Mutations in a minibinder designed against TonB

The target is protein TonB from Gammaproteobacteria.

Target sequence: MAQRVSPAQEPRVDRAVGRERYLARLLRLIERQKSYPGAARRRNLEGRVEVSFTISCSGAVTDLQVAGGHGMLRKSARRAVQRALPLPAPPSGVKCPTRVRYRMLFELH

Starting binder sequence: DLEAIRAELAAAGLPVVEFEEDGVTVLAARLPPPDPNRWRFLVLVFERRAGGEEYRSRPLTVIELDDD

The predicted pose of the binder on its target:
């Protein structure tokens, strides 16, 4: 049996919902702008694209980086972020400027 | 689906917050950070379809905030 060693988590209880709500809102805004490129759909190209960027205290985005996946998917991911600007400013529970990183998924149903 | 995901998160013992915003149910779980200065969140976003059916969007998205 593996010995259970839990690191002491510093609870940020008064900030927990604020951070998750902000991140969820960011994802919704960006995913709303995502489009599957027609050429990628015709070729059944799928995959994940790593998206990272820095959000300023005003909600401005800098240093947008897109990596992984096929080039057509990367181009679509970059455009989705650009079309979602301006993003909401980070609430007081979120450090600003801050860096966000997530994987944008392109799947055909 | 949402209930299967809730059960999986509960079985893993992950702290989960659930809230609704504009008719969209959000589940967010905290994953252990890869180092003490970073936070990792598993954010699940669910959207409702027109006509009342729940629209499953990307149910498993790991998003990280840099805490330094």
């Amino acid at each position: 049996m593996a010995q259970r060693v839990s690191p002491a988590q510093e609870p940020r209880v008064d900030r927990a919902v604020g951070r998750e709500r902000y991140l969820a809102r960011l994802l919704r805004l960006i995913e709303r702008q995502k489009s599957y490129p027609g050429a990628a759909r015709r070729r059944n190209l799928e995959g994940r694209v790593e998206v990272s960027f820095t959000i300023s205290c005003s909600g401005a985005v800098t240093d947008l980086q897109v990596a992984g996946g096929h080039g057509m998917l990367r181009k679509s991911a970059r455009r989705a972020v650009q079309r979602a600007l301006p993003l909401p400013a980070p609430p007081s529970g979120v450090k600003c400027p801050t860096r966000v990183r997530y994987r944008m998924l392109f799947e055909l149903h | 689906d949402l209930e299967a995901i809730r059960a999986e998160l509960a079985a893993a013992g992950l702290p989960v917050v659930e809230f609704e915003e504009d008719g969209v149910t959000v589940l967010a779980a905290r994953l252990p950070p890869p180092d003490p200065n970073r936070w990792r969140f598993l954010v699940l976003v669910f959207e409702r379809r027109a006509g009342g059916e729940e629209y499953r969007s990307r149910p498993l998205t790991v998003i990280e905030l840099d805490d330094d």

All structures and outcomes here come from computer prediction, and none is measured in an experiment.

The first design makes P59N in a binder loop, where the proline has no consistent target contact. Predicted binding is reduced, and the model cannot place the variant reliably. Proline restricts the backbone, so it may help shape this loop.

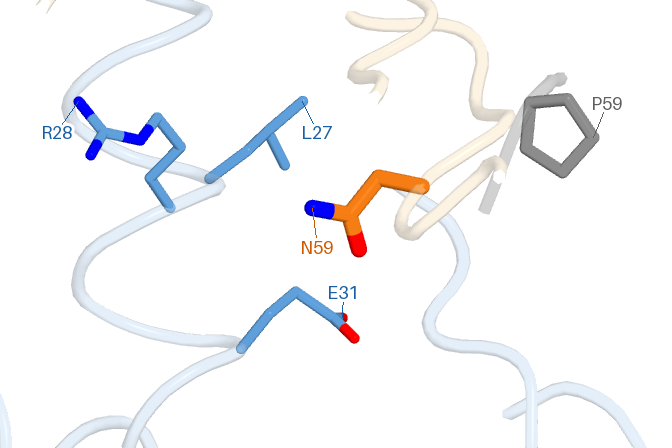
P59N overlaid on the earlier pose near target L27, R28 and E31, with the old side chain gray, the new one orange and target residues blue. Throughout, dashed lines are the polar contacts of just the one model drawn; only those that persist from model to model count as bonds in the text.

In A28V+D68N, the original alanine rests against target E20, and the terminal aspartate forms a backbone hydrogen bond to target K95. The pair is computed to be favorable and becomes the current lead. Both contacts persist. Valine may suit the strand better, or losing a charge may help, but the effects cannot be separated.

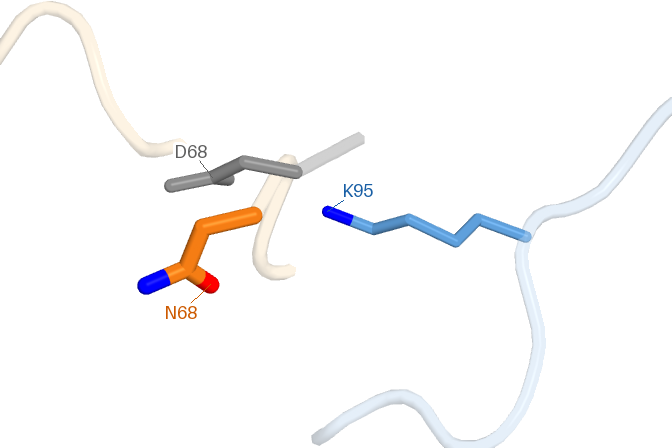
D68N beside target K95.

E21K reverses the charge of a binder glutamate that forms salt bridges with target R21 and R25. Computed binding goes down sharply, and no dependable pose emerges. In this background, a lysine facing arginines probably replaces attraction with repulsion.

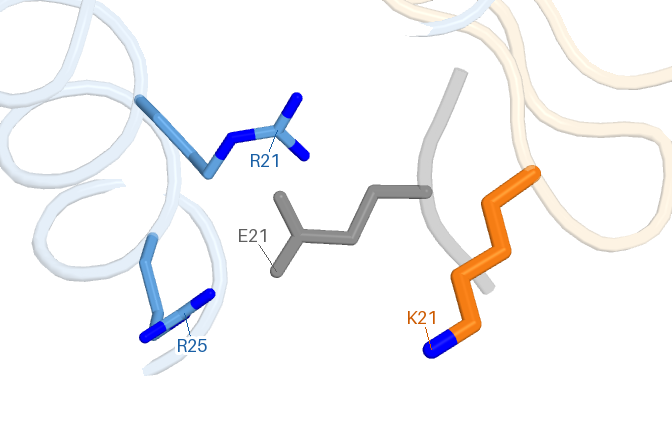
E21K overlaid on the earlier pose, with target R21 and R25.

I63A shortens a strand residue that lies against target L23, L27, V100 and Y102. The mutation is predicted to be neutral and is not kept. Alanine reaches only L23, while binder L60 gains contact with target E31. The contacts do not explain why losing so much hydrophobic packing is tolerated.

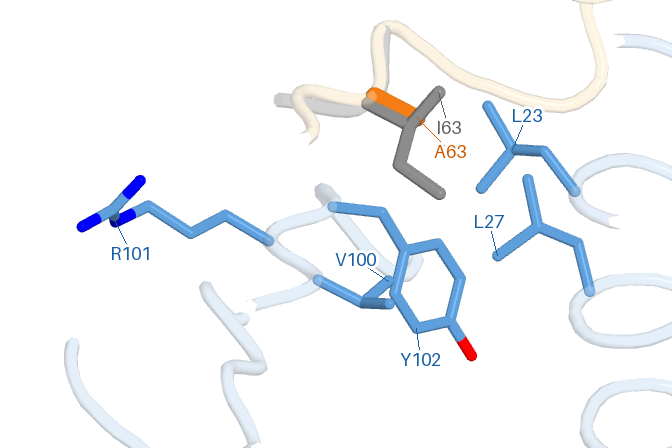
I63A among target L23, L27, V100 and Y102.

V17A+F19V+E21K alters the binder's first strand, where V17 touches target V17 and E20, F19 touches E20 and R21, and E21 pairs with R21 and R25. By the model, this design is much less likely to bind, and its placement is uncertain. E21K alone has a similar effect on this lead, so the cost of the smaller hydrophobic residues is unknown.

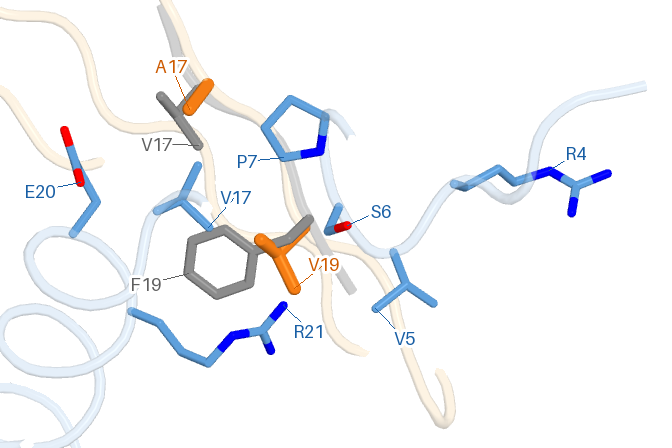
V17A and F19V overlaid on the earlier pose, near target V17, E20 and R21.

W39A removes a tryptophan in the third strand that leans on target R19. Predicted binding is improved, making this the current lead. Alanine only grazes R19, which now forms a salt bridge with binder D67. Removing the bulky ring may free the arginine to pair.

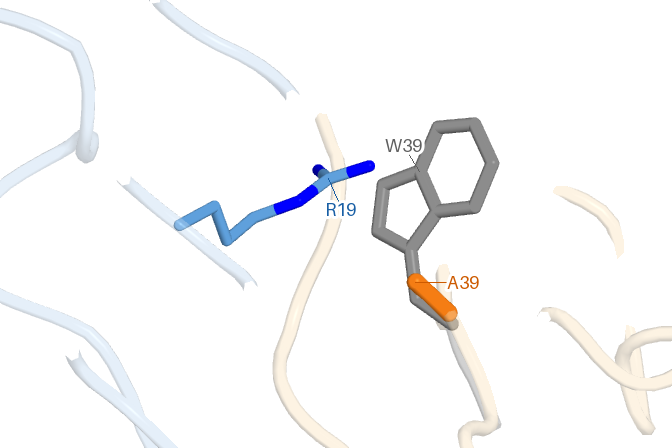
W39A next to target R19.

R58I replaces a loop arginine that has no lasting contact with TonB. The mutation is predicted to be beneficial and is carried forward. Isoleucine settles against target L27 and E31, and binder V24 gains contact with target R28, although binder I63 loses L27. The likely advantage is added nonpolar contact along the target helix.

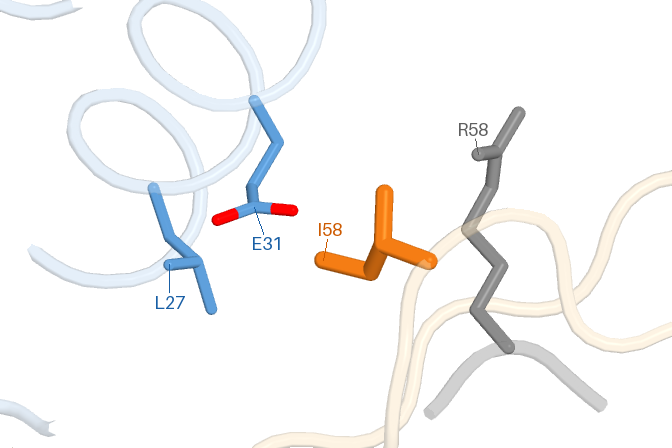
R58I with target L27 and E31, the old binder overlaid on the new pose.

E21D+R30P shortens the glutamate paired with target R21 and R25 and replaces an arginine close to the like charge of target R19. The combination is computed to be unfavorable. Aspartate still forms salt bridges, now with R21 and R28, while proline makes no stable contact. Proline may disturb the binder's second strand, though neither mutation is tested alone.

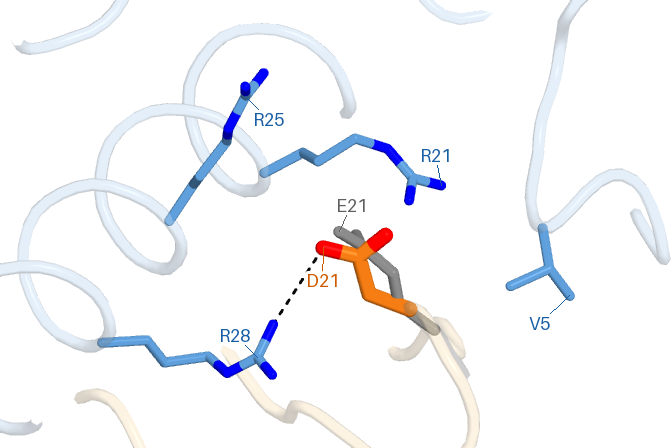
E21D among target R21, R25 and R28.

In E21K+V45R+E64M, the original residues supply salt bridges to target R21 and R25, packing against R28, and backbone pairing with R101, respectively. Predicted binding is greatly reduced, and the model finds no trustworthy arrangement. The mutations all add net positive charge, which plausibly conflicts with this arginine-rich surface.

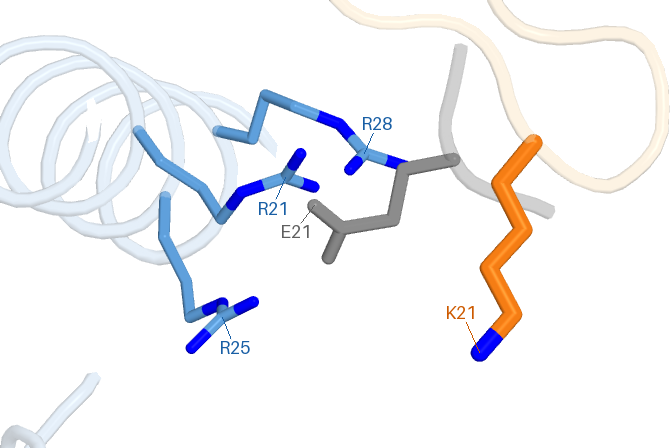
E21K overlaid on the earlier pose, with target R21, R25 and R28.

E20D+E64W changes one glutamate that brushes target R21 and another whose backbone pairs with target R101. Computed binding goes down. D20 remains peripheral, while tryptophan keeps the backbone bond and lies against R101. Binder D66 loses its salt bridge to R101, so the ring may displace a useful charge pairing, though E20D could also contribute.

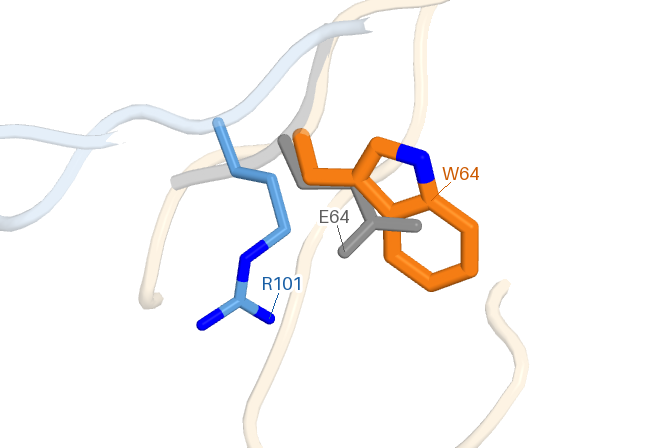
E64W beside target R101.

F19L+R38H+D66N replaces a phenylalanine against target R21, an arginine against target R101, and an aspartate that hydrogen-bonds to target T98 and R99 and pairs with the charge of R101. Predicted binding is essentially unchanged, and the current lead stays. Leucine retains R21, histidine leaves the interface, and asparagine keeps the backbone bonds without the salt bridge. Losing both a repulsion and an attraction at R101 may roughly cancel out.

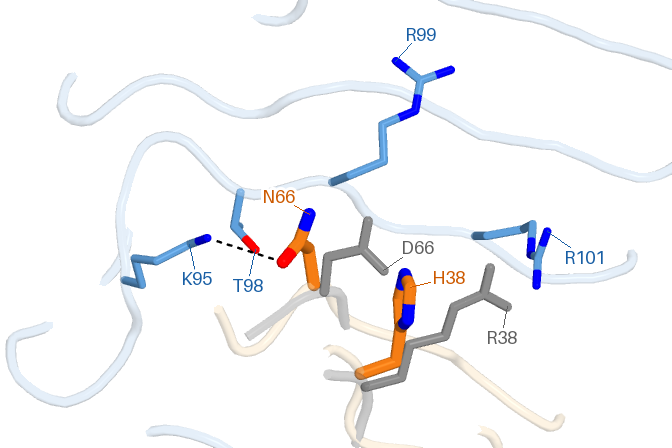
D66N and R38H near target T98, R99 and R101.

F41Y adds a hydroxyl to a strand residue seated against target R19, E20 and L23. The effect is predicted to be neutral, and the mutation is not adopted. Tyrosine touches the same residues, suggesting that the shared aromatic ring does the packing.

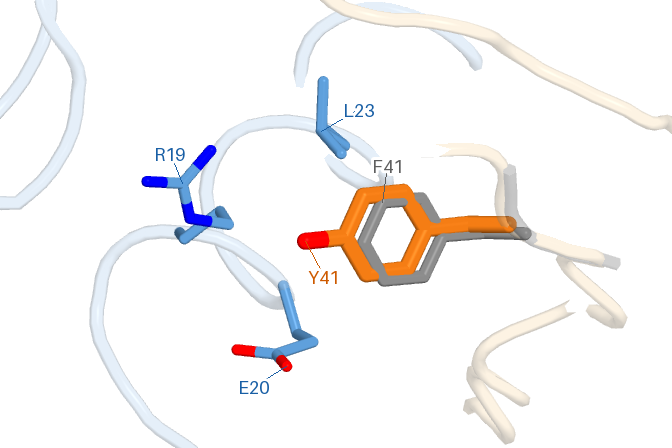
F41Y against target R19, E20 and L23.

R38S+F41L+T61A trims binder side chains that touch target R101, the R19, E20 and L23 patch, and L27 and Y102, respectively. The design is less likely to bind, by the model. Serine and leucine only skim their partners, and alanine loses Y102. New salt bridges from binder R30 to target E20 and binder E64 to target R101 apparently cannot offset the thinner packing, for which no single mutation can be blamed.

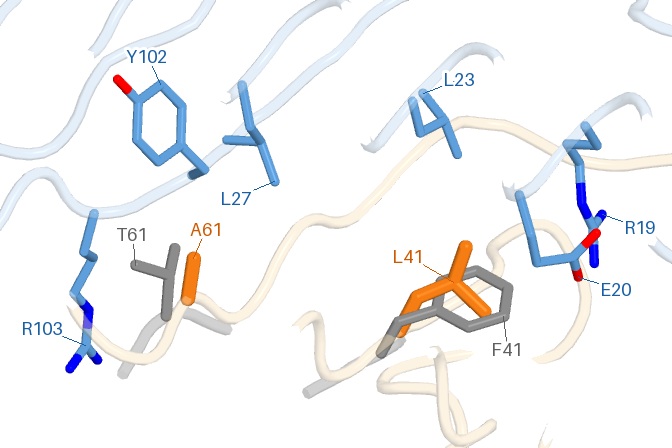
F41L and T61A with target R19, E20, L23, L27 and Y102.

F19V+E21K+D67N changes the phenylalanine against target R21, the glutamate paired with R21 and R25, and the aspartate paired with R19. The combination is computed to be favorable and becomes the current lead. Valine touches target V17 and R21, lysine has no regular partner, and asparagine only brushes R19 and K95. Elsewhere, binder E47 forms a salt bridge with target R28, binder R38 hydrogen-bonds to the backbone of target R99, and binder V26 meets target A24.

These gains may compensate for the lost salt bridges, but they do not fully explain the result. Unlike the earlier design containing F19V+E21K, this one retains binder V17 and carries W39A, R58I and D67N, so the effect of E21K appears to depend on its background.

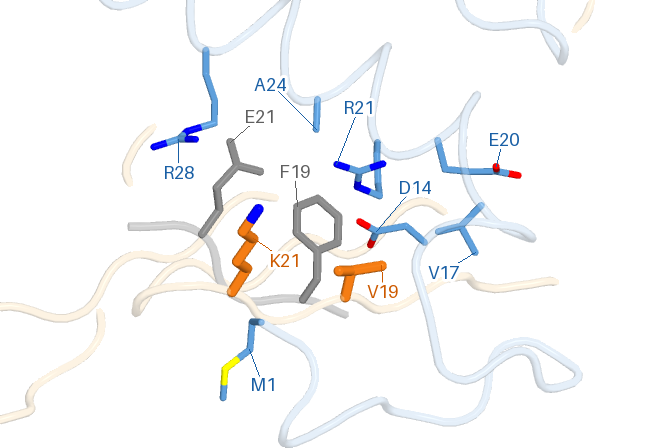
F19V and E21K near target V17, E20, R21, A24 and R28.

V24I+F41Y enlarges a valine against target R28 and the ring against target R19 and L23. The pair is predicted to be deleterious. Isoleucine makes only marginal contact with R28, tyrosine keeps the ring's partners, and binder R38 and E64 lose their hydrogen bond to target R99 and salt bridge to target R101, respectively. V24I is the likelier cause, although F41Y was neutral only on an earlier lead.

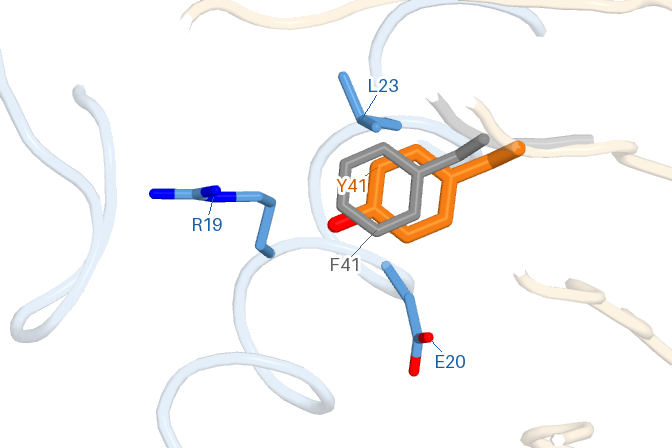
F41Y beside target R19, E20 and L23.

L65Y replaces a leucine in the binder's last strand that contacts target L23. Computed binding goes down steeply. Tyrosine hydrogen-bonds to target R19 and touches L23, T98 and V100, but binder R38 and D66 lose their side-chain bonds to the backbone of target R99. Despite its extra contacts, the larger ring may crowd the junction between the target's helix and strand.

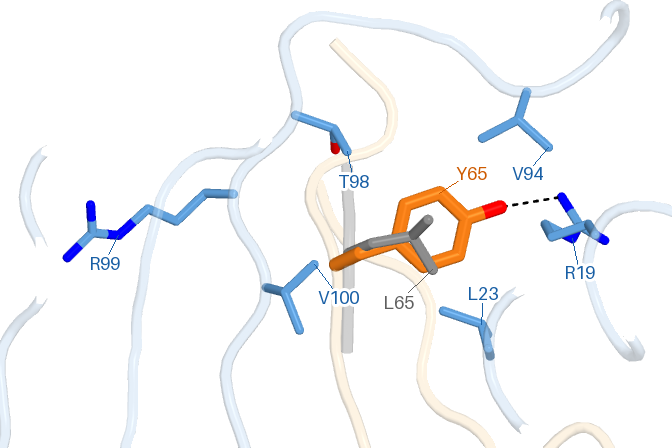
L65Y among target R19, L23, T98, R99 and V100.

T25V+F41Y+E47R changes a threonine with no persistent target contact, the ring against target R19 and L23, and the glutamate paired with target R28. The design is computed to be strongly unfavorable. The binder shifts, and its V43 and V45 lose contact with target A24 and R28. Tyrosine hydrogen-bonds to target R19, while the new arginine bonds to the backbone of target E31 but lies near the positive K34. The charge reversal is a plausible cause, though it is not isolated.

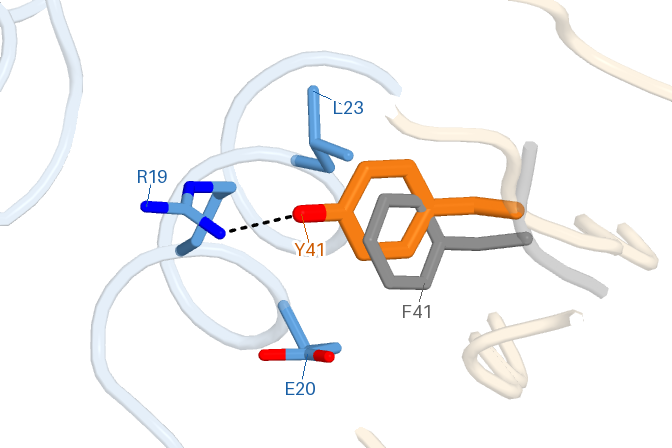
F41Y with target R19, E20 and L23.

The best design overall carries F19V+E21K+A28V+W39A+R58I+D67N+D68N. By the model, it is far more likely to bind than the starting design, and its interface is predicted with confidence.

Final binder sequence: DLEAIRAELAAAGLPVVEVEKDGVTVLVARLPPPDPNRARFLVLVFERRAGGEEYRSIPLTVIELDNN

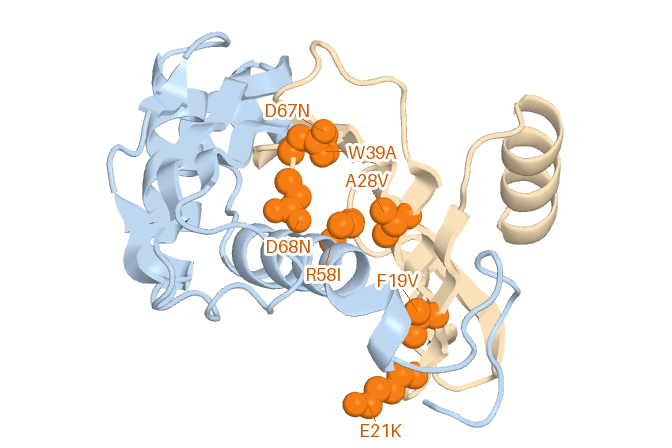
The final complex, with the target pale blue, the binder pale orange and side chains that differ from the start as orange spheres.

The predictions favor a binder that covers the TonB helix from V17 to E31 with mostly nonpolar side chains and pairs its backbone with the target strand around R101. Along the helix, the preferred design has valines at binder positions 17, 19, 24, 26, 28, 43 and 45, an aromatic ring at 41 against target R19 and L23, and isoleucine at 58 against target L27 and E31. A small residue at 39 and proline at 59 are also favored. Binder T61, I63 and L65 cover the hydrophobic patch around target L23, L27, V100 and Y102, although position 63 tolerates alanine in an earlier lead. Glutamates at 47 and 64 complement target R28 and R101, while binder R38 and D66 bond to the backbone of target R99.

The predictions argue most clearly against tyrosine at 65. Evidence from combined mutations also cautions against arginine at 45 or 47, proline at 30, tryptophan at 64, isoleucine at 24, and trimming positions 38, 41 and 61 together. Lysine at 21 is tolerated only in the final combination, so positive charge facing TonB's arginines needs to be judged in each new background.